# Nanobody design against a SUKH-3 domain protein

The target is a SUKH-3 domain containing protein from Actinomycetes.

Target sequence: MASRFGRLPDGWTLARVAQVAMAEDAALMPLHTPVLLDGTPVQPSLIIQVGGLCVVREDGYLVGGMDDSGVISCWASYGDDLADVLRGL

Starting nanobody, numbered sequentially: EVQLVESGGGVVQPGGSLRLSCAASGSNSRIVAMYWYRQAAGIERELIATIRDSGSTYYVDSVKGRFTISRDNSENTMYLQMNSLRAEDTGLYYCAAIVIERLRAYTYWGQGTLVTVSS

Predicted starting complex, target first:
Amino acid sequence: MASRFGRLPDGWTLARVAQVAMAEDAALMPLHTPVLLDGTPVQPSLIIQVGGLCVVREDGYLVGGMDDSGVISCWASYGDDLADVLRGL
Amino acid sequence: EVQLVESGGGVVQPGGSLRLSCAASGSNSRIVAMYWYRQAAGIERELIATIRDSGSTYYVDSVKGRFTISRDNSENTMYLQMNSLRAEDTGLYYCAAIVIERLRAYTYWGQGTLVTVSS
Repeated sequence: MASRFGRLPDGWTLARVAQVAMAEDAALMPLHTPVLLDGTPVQPSLIIQVGGLCVVREDGYLVGGMDDSGVISCWASYGDDLADVLRGL
Repeated sequence: EVQLVESGGGVVQPGGSLRLSCAASGSNSRIVAMYWYRQAAGIERELIATIRDSGSTYYVDSVKGRFTISRDNSENTMYLQMNSLRAEDTGLYYCAAIVIERLRAYTYWGQGTLVTVSS
């Protein structure tokens, strides 16, 4: 289970993620989902879909969007605090 | 909706310089990242530079030290300063922008500006 999906930080749930982002819901994405930053593959430890956006953890948090082929392209890096990232969405 | 218009392309000798501009208009939308891509004949577009709303930048290895991306938020315009140009820099240069609205991301593209580096 955990090897296919990442784990939320202690104290977090998908409901809390959705609440902080002001989204209807949030979901975990499989870790094998292709993720690019500046065209370069990254190795995510966590992928959260929030509305039409994706929050991706590698070292810190990245934000991106998924295209029609299922690839997540990230445009921003937002540091280590999930709540701050979600509030900035 | 956001419209992107590139300018500044032209013909220049090897070793020369050009400055490309990409003006964004049409919306007060949140632009979170802007990009320069280039496309040489017979090749797919390649990402060459990124500037993010944080101010952080990325450059592909072939342009590092020669190209500088910058953004003027007051005029909503991105620039690419290209120095020490080489024949292999010839191609169509496109700007792109990522806009976020209501938890959705949209990508907008310009039409491109031609850069030719030749003797």

All structures here, and all gains or losses in binding, are computed rather than measured.

## Design 1: V32L

The starting nanobody is our reference until a design improves on it. Its V32, in CDR1, rests against target W75. Does V32L leave predicted affinity intact?

Result: No, predicted affinity drops. L32 touches target W75 and A76, but binder R52 loses its hydrogen bond to the W75 backbone. The longer side chain may disturb that neighboring interaction.

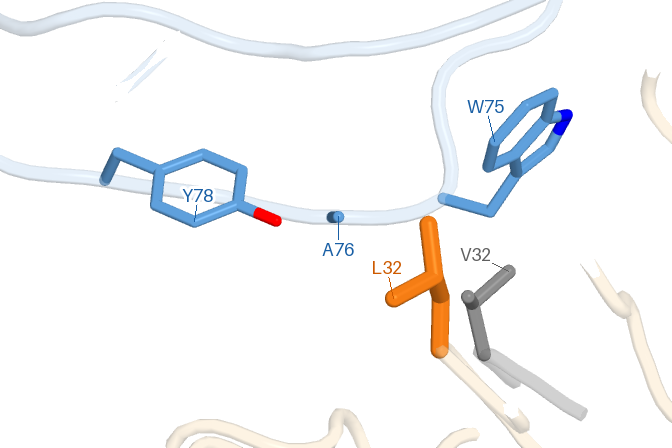
V32L beside target W75, A76 and Y78, with the old side chain gray, the new one orange and target residues blue. Throughout, dashed lines are the polar contacts of just the one model drawn; the discussion ignores those that don't recur across predictions.

## Design 2: Y58R

In CDR2, binder Y58 lies against target D38. Does Y58R weaken or strengthen the modelled grip?

Result: It weakens it. R58 only grazes target L37 and D38, forming no salt bridge. An aromatic ring seems more useful here than a flexible positive charge.

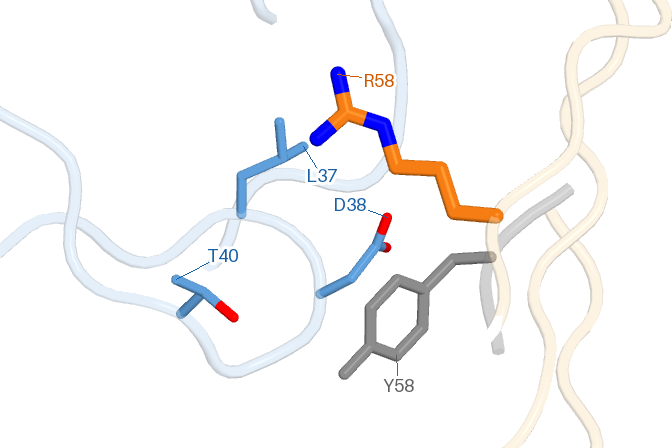
Y58R with target L37, D38 and T40.

## Design 3: A105I

Binder A105, in CDR3, sets its methyl group against target W75. Would A105I make a stronger or a weaker candidate?

Result: Weaker, by prediction. I105 reaches target L53 and G65 as well as W75, but extra contact need not mean better fit. The branched side chain may crowd this spot.

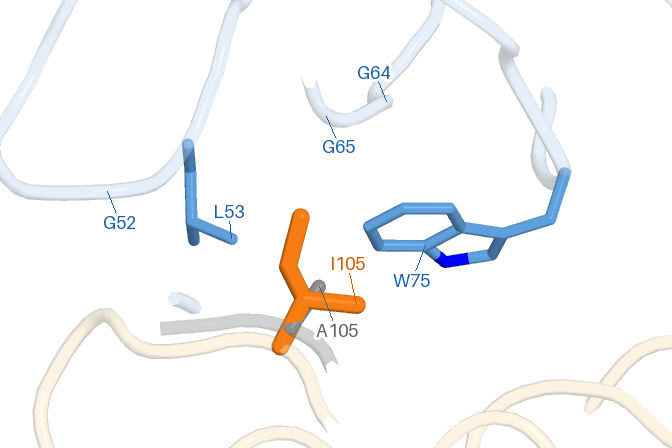
A105I with target G52, L53, G64, G65 and W75.

## Design 4: L103I

In CDR3, binder L103 nestles against target A23 and L89 and shares a backbone-to-backbone hydrogen bond with G52. If we make L103I, do we lose affinity?

Result: Yes, predicted affinity falls sharply, and no reliable bound arrangement emerges. Isoleucine branches closer to the backbone than leucine, which may spoil both the packing and the hydrogen bond.

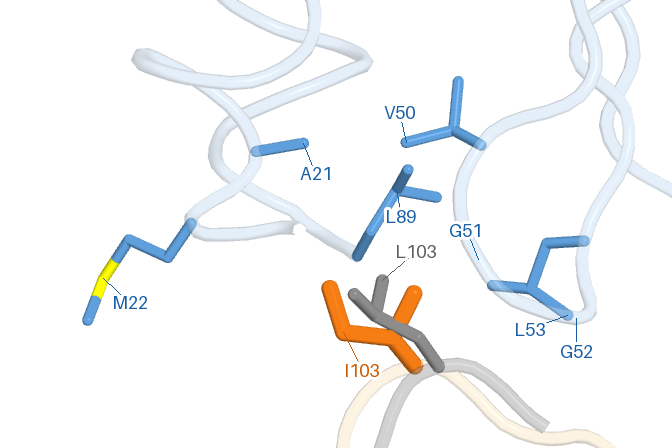
L103I with target A21, M22, V50, G52 and L89.

## Design 5: I100S

Binder I100, in CDR3, makes hydrophobic contact with target L53 and W75. Suppose we can afford only changes that improve binding: does I100S qualify?

Result: It qualifies; predicted binding goes up, and this becomes the reference. S100 has no lasting target contact, but binder R102 now hydrogen-bonds to the backbone of target A21, M22 and L89. Binder R30 loses its bond to the target G88 backbone, and binder A33 leaves W75. The smaller serine may let CDR3 settle where R102's bonds outweigh those losses.

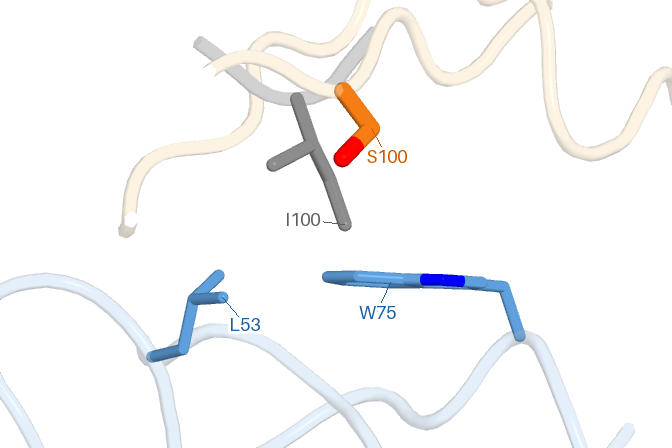
I100S with target L53 and W75.

## Design 6: A105V

Binder A105 still sits against target W75. Does A105V preserve affinity?

Result: No, predicted affinity drops steeply. V105 touches target L53 and W75. Valine and isoleucine both branch next to the backbone, and both seem to need more room than this position offers.

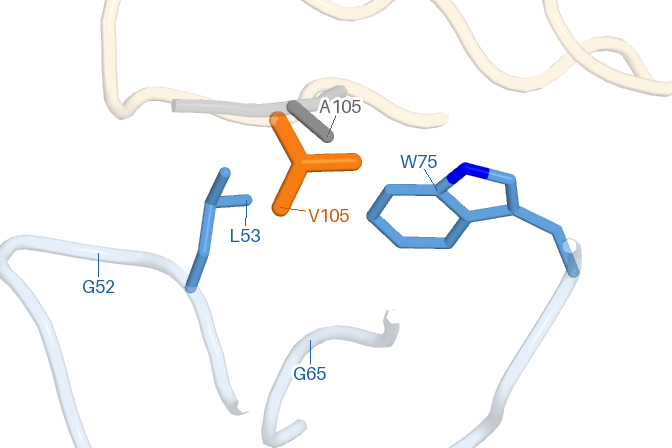
A105V with target G52, L53, G65 and W75.

## Design 7: R102S and L103F

Binder R102 bonds to the target backbone at A21, M22 and L89, while its CDR3 neighbor L103 meets target A23, G52 and L89. Do R102S and L103F together loosen or tighten the predicted grip?

Result: They loosen it greatly, and the nanobody cannot be placed with confidence. Serine probably cannot span arginine's bonds, and phenylalanine may be too bulky, but their effects cannot be separated.

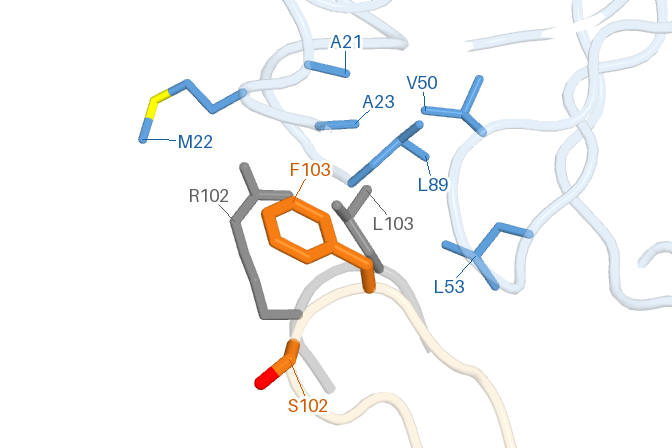
R102S and L103F laid onto the reference's pose, with target A21, M22, A23, V50, L53 and L89.

## Design 8: I31R and R104G

Binder I31, in CDR1, has no consistent target contact, and R104, in CDR3, just brushes target L53. Is a design with I31R and R104G a stronger or a weaker candidate?

Result: Much weaker, the prediction suggests, with no dependable bound structure. The old contacts do not explain this. Glycine might make CDR3 too flexible, though neither change is tested alone.

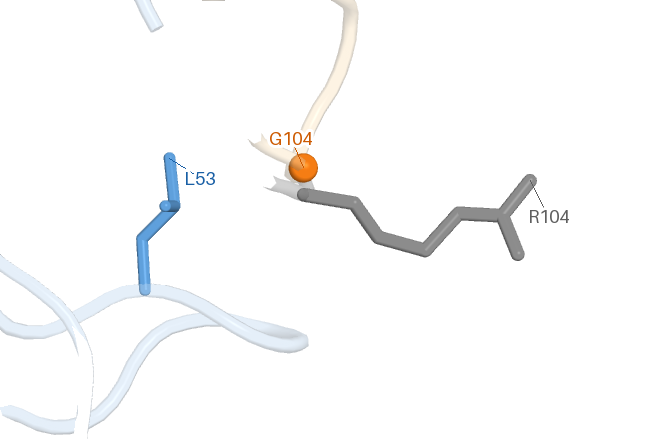
R104G with target L53.

## Design 9: R52T

In CDR2, binder R52 forms a salt bridge with target D38 and a hydrogen bond to the W75 backbone. Does making R52T cost affinity?

Result: Yes, computed affinity falls a long way. T52 makes neither bond and only skims target W75. Threonine is uncharged and probably too short to stand in for arginine.

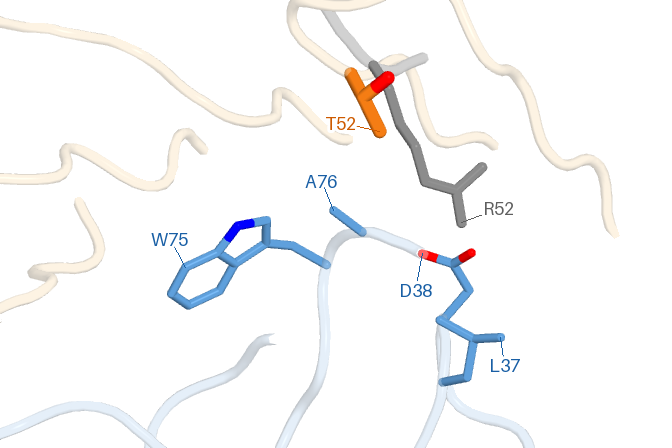
R52T with target L37, D38, W75 and A76.

## Design 10: R104I

Binder R104 has only marginal contact with target L53. If only improvements are worth keeping, does R104I qualify?

Result: It doesn't; predicted binding is essentially flat, so the reference keeps R104. I104 touches target L53 just as lightly, suggesting that neither charge nor hydrophobic packing contributes much here.

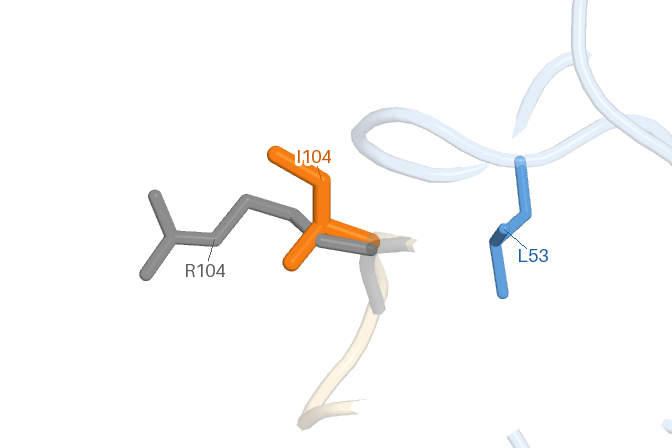
R104I with target L53.

## Design 11: Y58F and I98E

Binder Y58 leans on target D38, and binder I98, in CDR3, on target W75. Do Y58F and I98E leave affinity intact?

Result: No, modelled affinity drops, although F58 and E98 keep the same partners. Placing a negative charge against tryptophan may be costly, but the missing tyrosine hydroxyl could also matter.

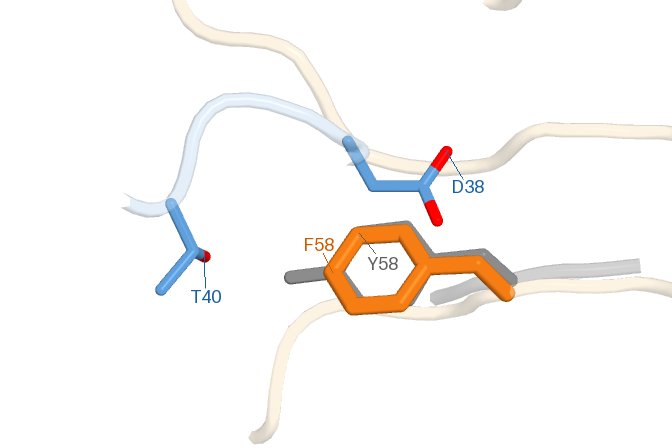
Y58F with target D38 and T40.

## Design 12: V32Q and I98L

Binder V32 and I98 both press against target W75. Do V32Q and I98L weaken or strengthen the expected hold?

Result: They weaken it. Both new residues still meet W75, but the hydrogen bonds from binder T50 to target D38 and from binder R102 to the target L89 backbone disappear. Either change could shift how the nanobody sits around the tryptophan.

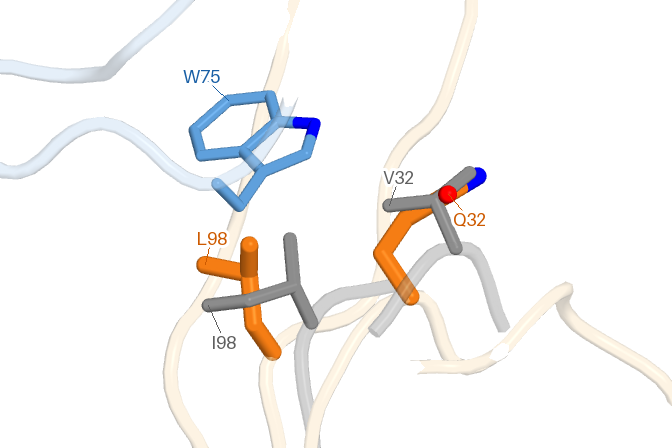
V32Q and I98L with target W75.

## Design 13: R52V

Binder R52 links CDR2 to target D38 and the W75 backbone. Would R52V give a stronger or a weaker binder?

Result: Far weaker, by prediction, and its position on the target is uncertain. Valine's side chain can form neither a salt bridge nor a hydrogen bond. Together with R52T, this points to a need for arginine's reach and charge.

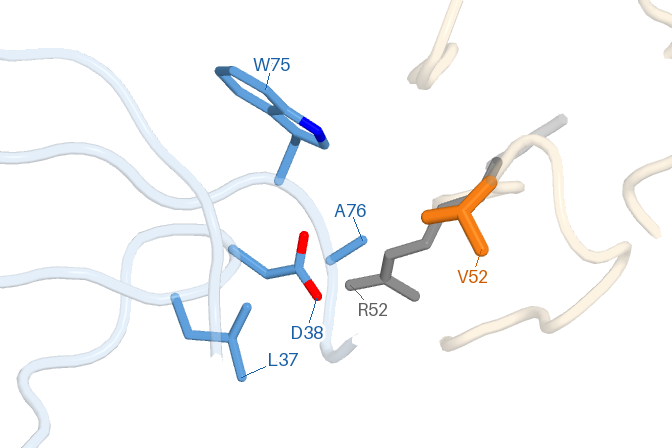
R52V with target L37, D38, W75 and A76.

## Design 14: D53E

Binder D53, in CDR2, makes no sustained contact with the target. If we make D53E, do we lose affinity?

Result: No, we gain predicted affinity, and this becomes the reference. E53 keeps the negative charge and just reaches target Y78. Its extra length may help, though so faint a contact hardly explains the gain.

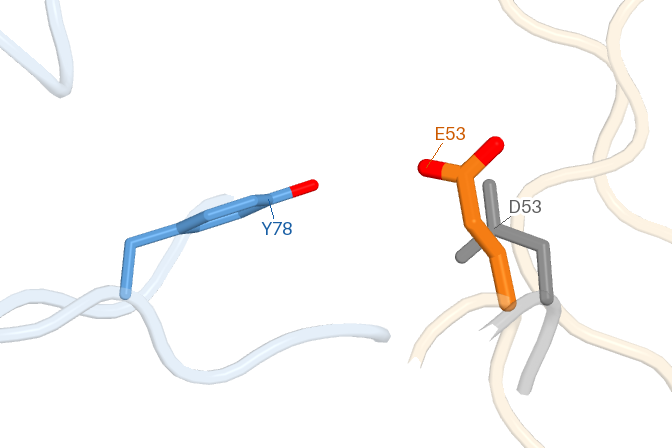
D53E with target Y78.

## Design 15: I31R and Y35T

In CDR1, binder I31 has no regular target partner, while Y35 lightly touches target D38, C74 and W75. Do I31R and Y35T together qualify as an improvement?

Result: They do; predicted binding rises, and both enter the reference. Neither new residue holds a target contact. However, binder R30 regains its bond to the target G88 backbone and binder E53 hydrogen-bonds to target Y78, while binder T50 loses its bond to target D38. The benefit is probably indirect, through repositioned loops, and cannot be assigned to either change.

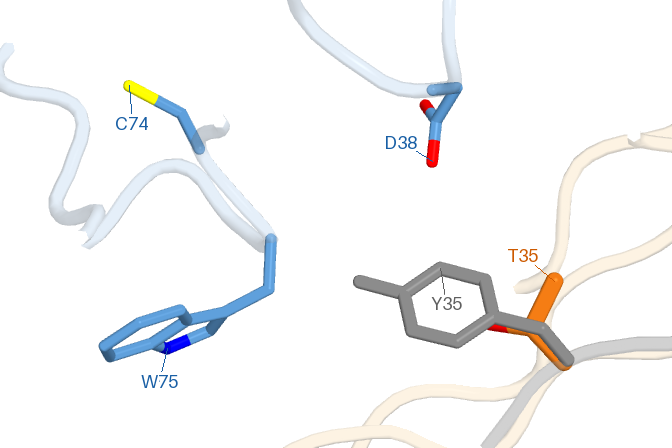
Y35T with target D38, C74 and W75.

## Design 16: R104S and T107F

In CDR3, binder R104 grazes target L53, and binder T107 has no persistent target contact. Do R104S and T107F preserve affinity?

Result: No, predicted affinity drops, and the reference stands. S104 still brushes L53, F107 rests on target S73, and binder T50 recovers its bond to target D38. These added contacts leave the decline unexplained.

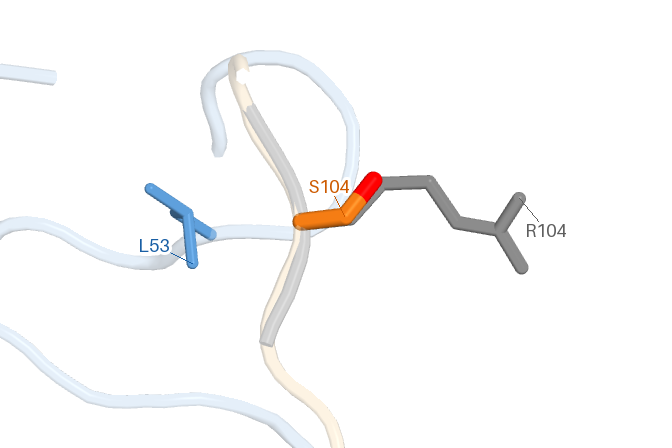
R104S with target L53.

## I31R, Y35T, D53E and I100S together

Design 15 is the best overall, with predicted binding far better than that of the starting nanobody and a confidently modelled interface.

Final sequence: EVQLVESGGGVVQPGGSLRLSCAASGSNSRRVAMTWYRQAAGIERELIATIRESGSTYYVDSVKGRFTISRDNSENTMYLQMNSLRAEDTGLYYCAAIVSERLRAYTYWGQGTLVTVSS

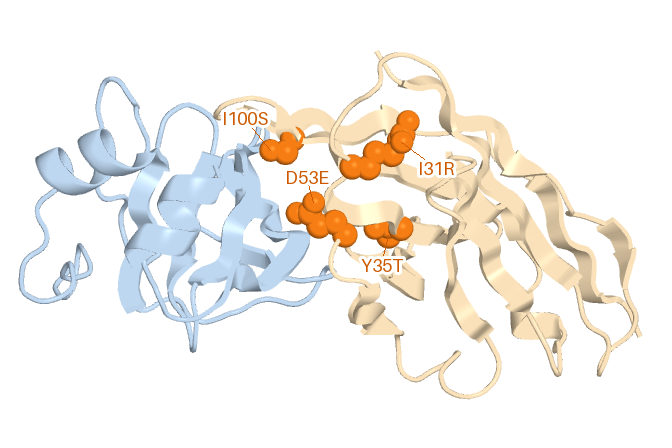
The final complex, with the target pale blue, the binder pale orange and the changed side chains as orange spheres.

## What this target wants from a binder

The predictions favor compact hydrophobic side chains around target W75, supplied by binder V32, I98 and A105. At target D38, they favor the long, positive R52, which also bonds to the W75 backbone, with binder L47 and the aromatic Y58 packed against the aspartate.

In CDR3, they favor leucine at 103 against target A23 and L89, and a small serine at 100, which appears to let R102 bond to the target backbone. Binder R30 and E53 add hydrogen bonds to target G88 and Y78, respectively. Binder R31 and T35 are supported only as a pair, and position 104 tolerates isoleucine.

The predictions argue against short, uncharged residues at binder position 52, branching next to the backbone at 103 or 105, extra length at 32 and arginine at 58. They favor a close fit that preserves the bonds of R52 and R102 over simply touching more of the target.